# Substitutions in an antibody Fv against a FeoA family protein

The target is a FeoA family protein from Hippea: MKLTNGEVGKSYIVASIDGGCIAKDRILKLGIIPGSTITIKRKAPLRGPFMVEVNGSDVVLGRGIASKIAIVEIK

The starting Fv, numbered sequentially along each chain: VH: QVHLEESGGGLVKPGGSLRLSCVASGFTFSDYHMSWIRQAPGKGLEWLSYIHKLGVPISNADSMKGRFTISRDNARSSLYLQVHSLRVEDTAVYYCARLAQIDGGAIMIFDHWGQGTLVTVSS VL: QSALTQPPSASGTPGQRVTISCSGSSSNKGVTDIHWYQQLPGTAPKLLIYSNNKRPSGVPDRFSGSRSGTSASLAISGLRSEDEADYYCAARYKFVVAAVFGTGTKVTVL

A model of the two together, with the target as the first chain:
């Protein structure tokens, strides 16, 4: 499932990162790699950006970037 | 203070099985991702497997070929490696290693290692 | 068949500076930051340098790491007899949860 389908207040594990080299590099520079724990803290209204927590820091992601991040549920 | 102690190695024939154990102390085991790493006699280090602090996900090196299964028991502060269908080339010292919590453990830095347990596969 | 290649050996006399290179054999763009491990004879490896150039507590400052483009380097200044060991660089792959160790370098103190 994609990060865009995740629920506010839940944590997930990044399974893979899709897209081309430029998108992957941008996501990597935000501290997001496979195996990272990512928590959705906020979804802005009207299909706006996501606020997530990664490595103890809040990061704002546009929906285009968020749609490239595959996640799995934490059991 | 951090201590990792492997056990369960020994001499085994090709096709045999072993269960390697690693008991952790001096830290909160359930807060850390863990790995197994091996070293054949006179050879370099080979990463084998990773297990997330929550028990999933698991990631295995291609060299495992589905013959090795990593698991953990957080209540017993223990890490395991079940090894099946052993071959002579599996002869090695097997190390238990803790992943540092830098960037939530995603960087795969092995900050503490056990002493290793020797597995010898011979006819 | 490691993605990280090191020279098999390096040597120096006490007090000298020794450097060890670590480079990707097929693509060094496929791994993250480089870490270094010291393995004294008959012992388990010990974390020496992490994230290219950072030292854990208890590691002497005569050990230093660097990374420039496609190569990483470990330097041992003021070489001592107790530095005779095997040294491994290591990294994780960027887009899979997998680690790789370098081929290893035996440092001899003459």
């Amino acid at each position: 499932m994609k990060l865009t389908n995740g629920e506010v207040g839940k944590s997930y594990i990044v399974a893979s990162i899709d897209g081309g080299c430029i998108a992957k590099d941008r996501i990597l520079k935000l501290g997001i790699i496979p195996g990272s724990t990512i928590t959705i803290k906020r979804k802005a209204p009207l299909r706006g950006p996501f606020m997530v927590e990664v490595n103890g820091s809040d990061v704002v992601l546009g929906r285009g970037i968020a749609s490239k991040i595959a996640i799995v549920e934490i059991k | 203070q951090v201590h990792l102690e492997e056990s369960g190695g020994g001499l085994v024939k090709p096709g045999g099985s072993l269960r390697l154990s690693c008991v952790a102390s001096g830290f909160t085991f359930s807060d850390y991702h863990m790995s197994w790493i091996r070293q054949a006699p006179g050879k370099g280090l080979e990463w084998l497997s990773y297990i997330h602090k929550l028990g999933v996900p698991i990631s295995n090196a291609d060299s495992m070929k589905g013959r090795f299964t990593i698991s953990r028991d957080n209540a017993r502060s223990s890490l395991y490696l079940q090894v099946h269908s052993l071959r002579v080339e599996d002869t090695a010292v097997y190390y238990c290693a803790r992943l540092a919590q830098i960037d939530g453990g995603a960087i795969m830095i092995f900050d503490h290692w056990g002493q290793g347990t020797l597995v010898t596969v011979s006819s | 068949q490691s993605a990280l290649t090191q020279p098999p050996s390096a040597s120096g006399t006490p007090g000298q500076r020794v450097t060890i290179s670590c480079s990707g054999s097929s693509s060094n763009k496929g791994v993250t930051d480089i870490h270094w491990y010291q393995q004294l004879p008959g012992t388990a490896p010990k974390l020496l340098i992490y994230s290219n150039n950072k030292r854990p507590s208890g590691v002497p400052d005569r050990f230093s790491g660097s990374r420039s483009g496609t190569s990483a380097s470990l330097a041992i200044s003021g070489l001592r007899s107790e530095d005779e060991a095997d040294y491994y660089c290591a990294a994780r792959y960027k887009f899979v949860v997998a680690a790789v160790f370098g081929t290893g370098t035996k440092v001899t103190v003459l």

All structures and binding effects here are predictions from scoring modelled interfaces, not measurements.

## VH Ile102→Thr

What does a smaller, polar side chain do at this CDR-H3 position? The substitution is predicted to be deleterious. Ile102 has no lasting hold on the target, yet the mutant cannot be placed reliably. The contacts do not explain this, and the starting design remains the parent sequence.

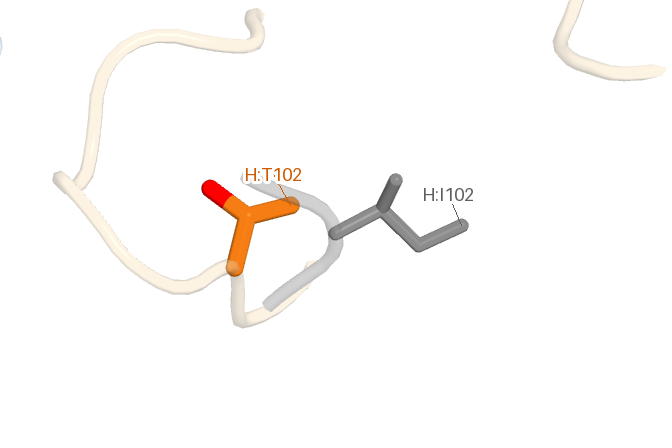
VH Ile102→Thr, with no target residue near enough to draw; close-ups show old side chains in gray, new ones in orange and target residues in blue. Each close-up shows one of several predicted models, with close polar atoms joined by dashes; the text counts only contacts that most of the models share.

## VH Val56→Phe, VH Asp103→Asn and VL Arg92→Tyr

How do two aromatic rings and an amide fare together? The mutant is inferior by the score, and its placement is uncertain. In the parent sequence, Val56 grazes target Ile13 and Lys75, Asp103 meets target Asn55, and Arg92 lies against target Ile33 while hydrogen-bonding to the backbone of Pro34. Tyrosine may not reproduce that bond, but no substitution is isolated. None is kept.

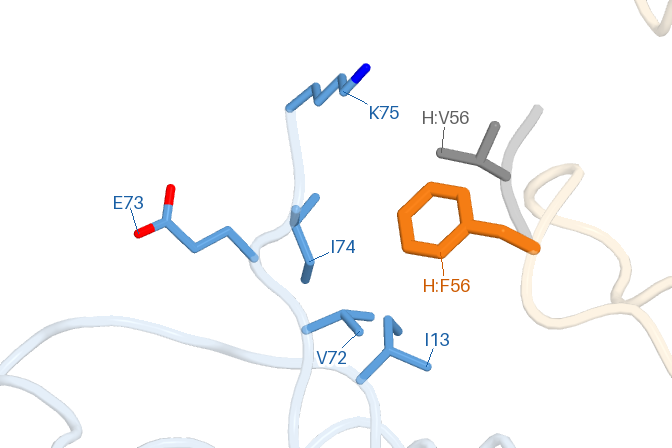
VH Val56→Phe with target Ile13, Val72, Glu73, Ile74 and Lys75.

## VH Ala106→Phe

What if this CDR-H3 methyl group grows into a ring? By the model, the mutant is less likely to bind. Ala106 rests against target Ile33, a plausible partner for phenylalanine, but no dependable complex emerges to show what the ring does. Alanine stays.

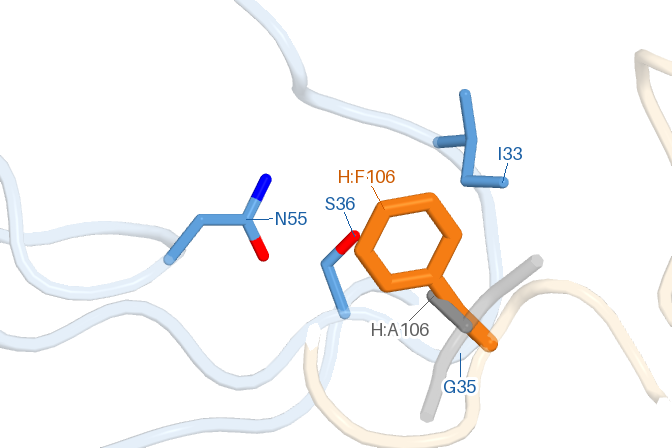
VH Ala106→Phe with target Ile33, Gly35, Ser36 and Asn55.

## VH His52→Tyr, VH Ala106→Ile and VL Val97→Ile

What comes of enlarging three contact residues? The combination is predicted to be neutral. Tyr52 keeps histidine's contact with target Ile13, and Ile97 keeps valine's with target Pro34. Ile106 trades target Ile33 for Gly35 and Ser36. Elsewhere, VH Leu54 loses target Ile74 and VH Asp103 loses target Asn55, so gains and losses may cancel. The parent sequence is unchanged.

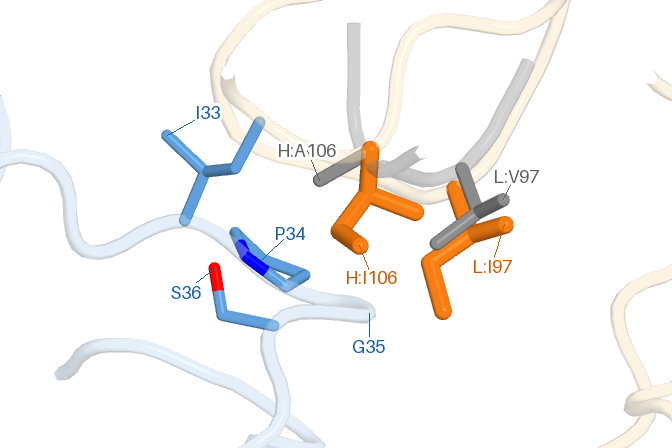
VH Ala106→Ile and VL Val97→Ile with target Ile33, Pro34, Gly35 and Ser36.

## VH His33→Ser, VH Pro57→Leu, VH Ala106→Tyr and VL Val96→Thr

What follows from changing all three VH loops and CDR-L3? The mutant is superior by the score and becomes the parent sequence. Where Pro57 met target Ile13, leucine also reaches Ala15, plausibly burying more of this nonpolar strand. Tyr106 retains target Ile33, so a ring can fit here. Position 33 of VH stays clear of the target, and Thr96, like valine, only brushes target Pro34.

The Fv also shifts. VH Val56 gains target Val72 and VL Phe95 gains target Leu28, while VH Asp103 leaves target Asn55 and VL Arg92 leaves target Ile33. The credit belongs to the whole set.

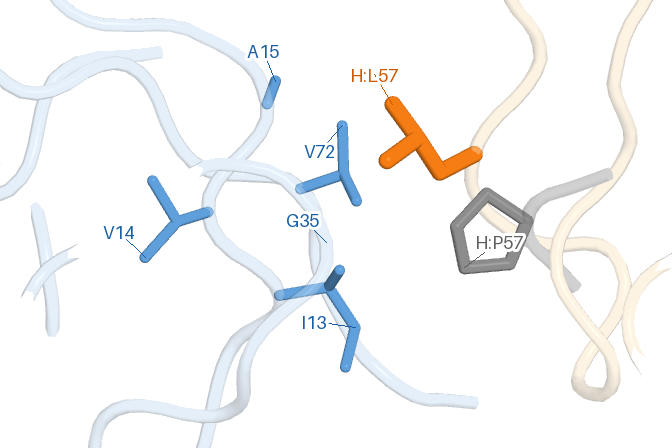
VH Pro57→Leu with target Ile13, Val14, Ala15, Gly35 and Val72.

## VH Leu57→Asn, VL Phe95→Gln and VL Thr96→Ser

How does a more polar interface compare? It is predicted to be strongly deleterious, and the model finds no convincing arrangement. Leu57 had covered target Ile13 and Ala15, while Thr96 only skimmed target Pro34. Phe95 had nestled against target Ile17, Lys24 and Leu28, with a backbone-to-backbone hydrogen bond to Ile17. Amides probably suit these largely hydrophobic surfaces poorly. All three substitutions are dropped.

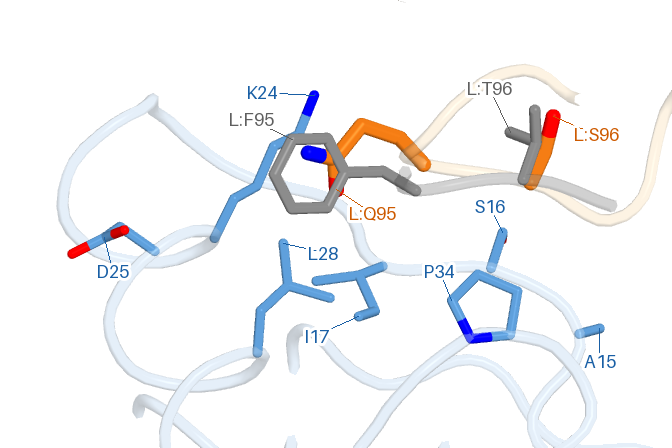
VL Phe95→Gln and Thr96→Ser with target Ala15, Ser16, Ile17, Lys24, Asp25, Leu28 and Pro34.

## VH Val56→Leu, VH Leu57→Trp, VL Arg92→Ile and VL Phe95→Ile

What about hydrophobic side chains of different shapes? This mutant is far less likely to bind, by the model, which cannot settle its position. The substitutions disturb Val56 at target Val72, Leu57 at target Ile13 and Ala15, Arg92 at the target Pro34 backbone, and Phe95 at target Ile17, Lys24 and Leu28. Isoleucine has no side-chain hydrogen-bond donor, and tryptophan may crowd the strand. Hydrophobicity alone seems insufficient, and the parent sequence stands.

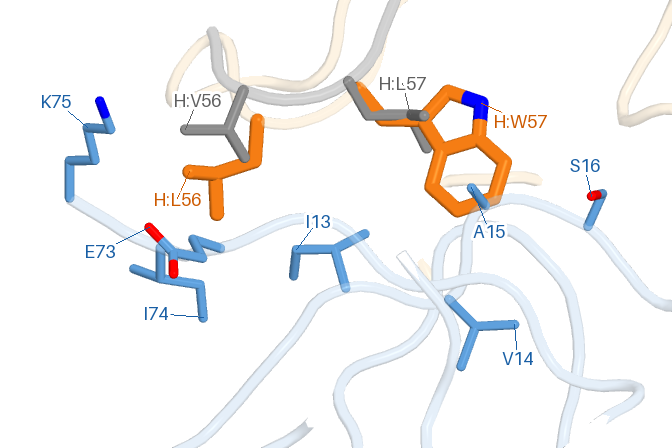
VH Leu57→Trp and Val56→Leu, laid onto the parent sequence's pose, with target Ile13 to Ser16 and Glu73 to Lys75.

## VH Ile107→Gly, VL Lys29→Asp and VL Thr32→Ser

What is the effect of trimming two side chains and reversing a charge? The set is predicted to be beneficial and is carried forward. None of the old residues engages the target consistently, and among the new ones only Asp29, in CDR-L1, comes lightly against target Cys21. So faint a contact explains little; loop shape or charge may contribute.

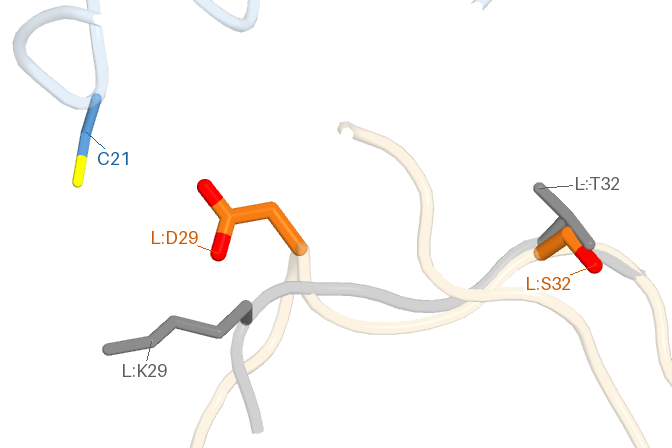
VL Lys29→Asp and Thr32→Ser with target Cys21, the old binder laid onto the new pose.

## VL Gly30→Asp

What does a neighbouring aspartate do in CDR-L1? By the model, the mutant is more likely to bind, and it becomes the parent sequence. Neither residue makes a persistent target contact. Aspartate might restrain the loop or complement the lysine-rich target at a distance, but both ideas are inferences.

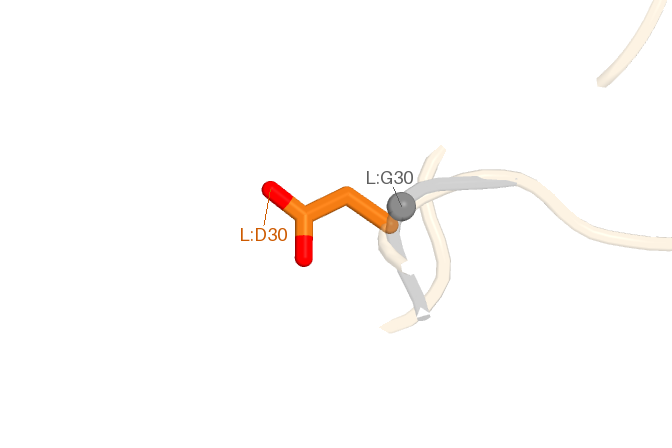
VL Gly30→Asp, with no target residue close enough to draw.

## VH Leu57→Ser, VH Tyr106→Thr, VL Arg92→Trp and VL Lys94→Leu

How do two small hydroxyl side chains and two lost positive charges combine? The result is far inferior by the score, with no trustworthy binding geometry. In the parent sequence, Leu57 spans target Ile13, Ala15 and Val72, and Tyr106 meets target Ile33 and Ser36. Arg92 bonds to the target Pro34 backbone, and Lys94 lies along target Leu28. Lost nonpolar coverage and a disrupted hydrogen bond are plausible causes that cannot be separated. Nothing is retained.

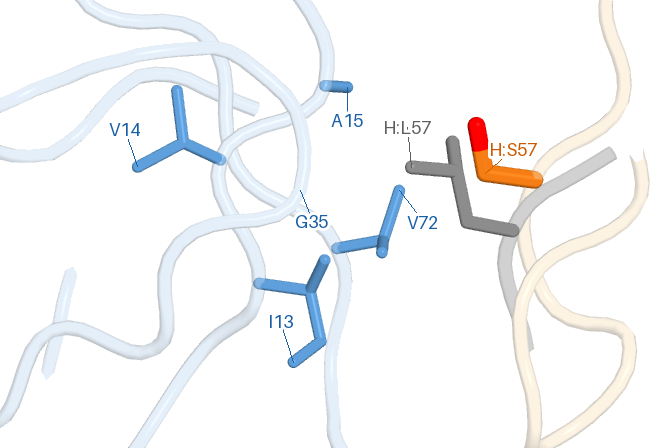
VH Leu57→Ser with target Ile13, Val14, Ala15, Gly35 and Val72.

## VH Ile102→Thr

What does this substitution do in the present parent sequence? Here it is predicted to be beneficial, and it is kept. Neither side chain holds the target, but VH Val56 regains a contact with target Val72 that had lapsed, suggesting an indirect adjustment. The same substitution scored worse in the starting design, so its effect appears to depend on the surrounding sequence.

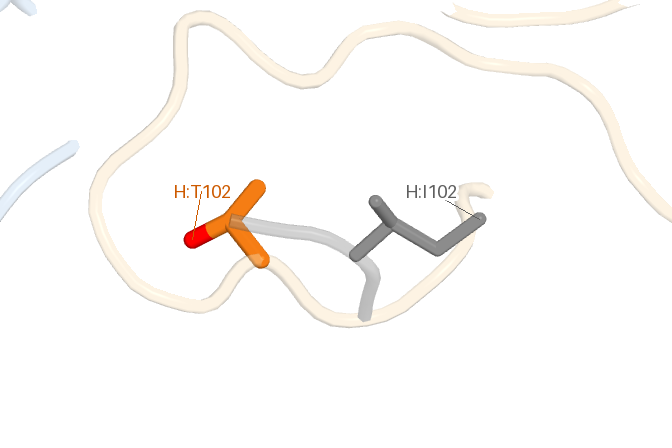
VH Ile102→Thr, with no target residue within drawing range.

## VH Asp103→Asn

What happens when the adjacent carboxylate becomes an amide? The mutant is inferior by the score, so aspartate stays. Neither residue keeps a contact with the target in this pose. The negative charge may support the loop or attract the basic target, though the contacts cannot tell us.

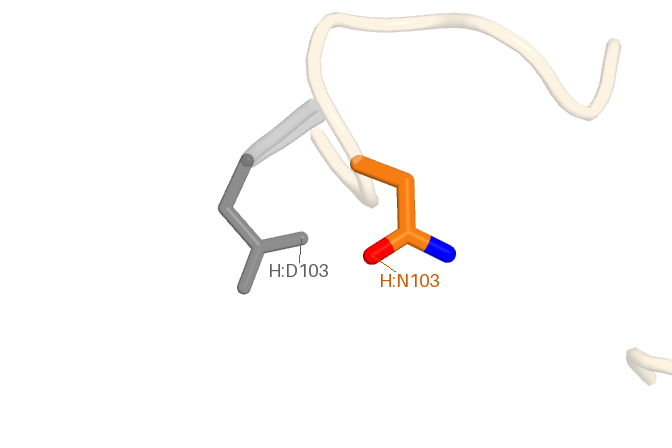
VH Asp103→Asn, with no target residue near enough to show.

## VH Leu57→Trp, VL Thr96→Asn and VL Val97→Asp

How does a large CDR-H2 ring work with a more polar CDR-L3? The model makes binding much less likely and gives no credible docking, so the set is discarded. Leu57 had fitted against target Ile13, Ala15 and Val72. Thr96 had lightly met target Ala15, Ser16 and Pro34, and Val97 had rested on Pro34. Burying a carboxylate against proline could be costly, as could tryptophan's bulk.

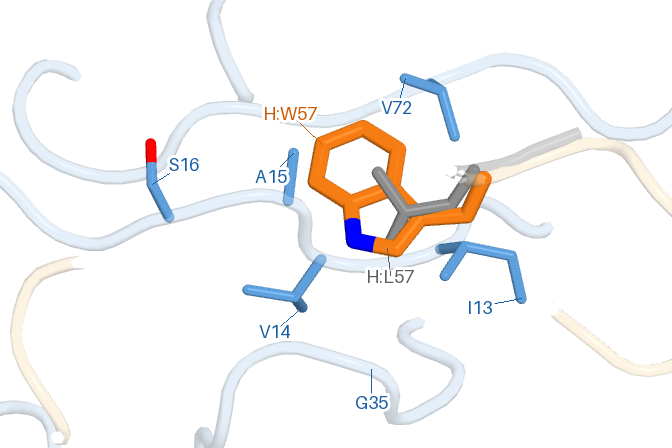
VH Leu57→Trp, laid onto the parent sequence's pose, with target Ile13 to Ser16, Gly35 and Val72.

## VL Ala98→Lys

What about a long, charged side chain in CDR-L3? It is predicted to be neutral. Neither alanine nor lysine steadily touches the target, so the position probably has room to spare. The parent sequence keeps alanine.

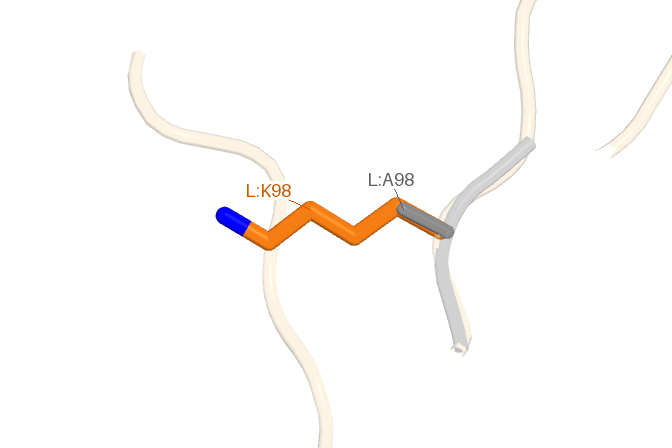
VL Ala98→Lys, with no target residue close enough to show.

## VH Gly104→Val

What does a branched side chain do in place of this CDR-H3 glycine? The substitution is predicted to be deleterious and is not kept. Gly104 grazes target Ile33 and Asn55, whereas valine maintains neither contact. The loop may need glycine's backbone freedom to approach the target.

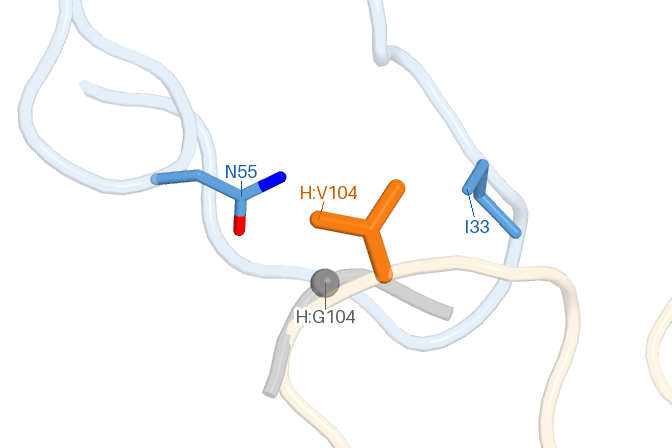
VH Gly104→Val with target Ile33 and Asn55.

## The final design

The best design carries VH His33→Ser, Pro57→Leu, Ile102→Thr, Ala106→Tyr and Ile107→Gly, with VL Lys29→Asp, Gly30→Asp, Thr32→Ser and Val96→Thr. It is far superior to the starting design by the score, and its interface is modelled with confidence.

Its sequence: VH: QVHLEESGGGLVKPGGSLRLSCVASGFTFSDYSMSWIRQAPGKGLEWLSYIHKLGVLISNADSMKGRFTISRDNARSSLYLQVHSLRVEDTAVYYCARLAQTDGGYGMIFDHWGQGTLVTVSS VL: QSALTQPPSASGTPGQRVTISCSGSSSNDDVSDIHWYQQLPGTAPKLLIYSNNKRPSGVPDRFSGSRSGTSASLAISGLRSEDEADYYCAARYKFTVAAVFGTGTKVTVL

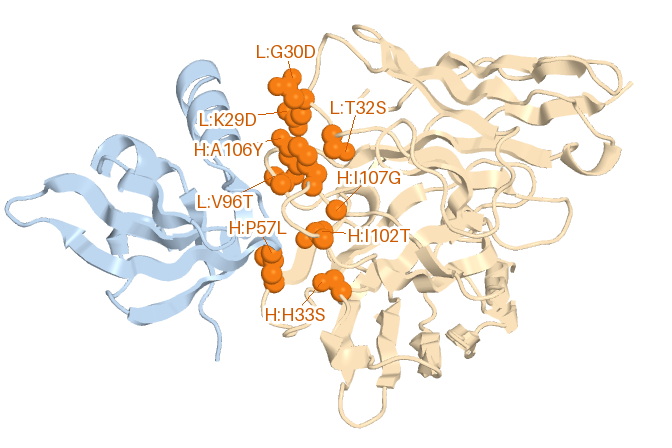
The final complex, with the target pale blue, the binder pale orange and side chains that differ from the start as orange spheres.

## What the target wants from a binder

The predictions favor nonpolar coverage of the target's strands by CDR-H2: VH His52 on Ile13, Leu54 on Ile74, Val56 on Val72, and a medium-sized aliphatic Leu57 across Ile13, Ala15 and Val72.

Around the target's helix and neighbouring loop, they favor aromatic rings, with VL Phe95 against Ile17, Lys24 and Leu28, and VH Tyr106 against Leu28 and Ile33. VL Lys94 lends its long chain to target Leu28, and a small hydrophobe at VL 97 covers target Pro34. Hydrogen bonds run to the target's backbone, from VL Arg92 to Pro34 and from the VL Phe95 backbone to Ile17.

At the margins, they favor aspartate at VL 30 and VH 103, glycine at VH 104 and, in the later background, threonine at VH 102. They disfavor combinations that put polar residues or tryptophan at VH 57, replace VL Arg92 or Phe95, or charge VL 97, although none of those substitutions is tested alone.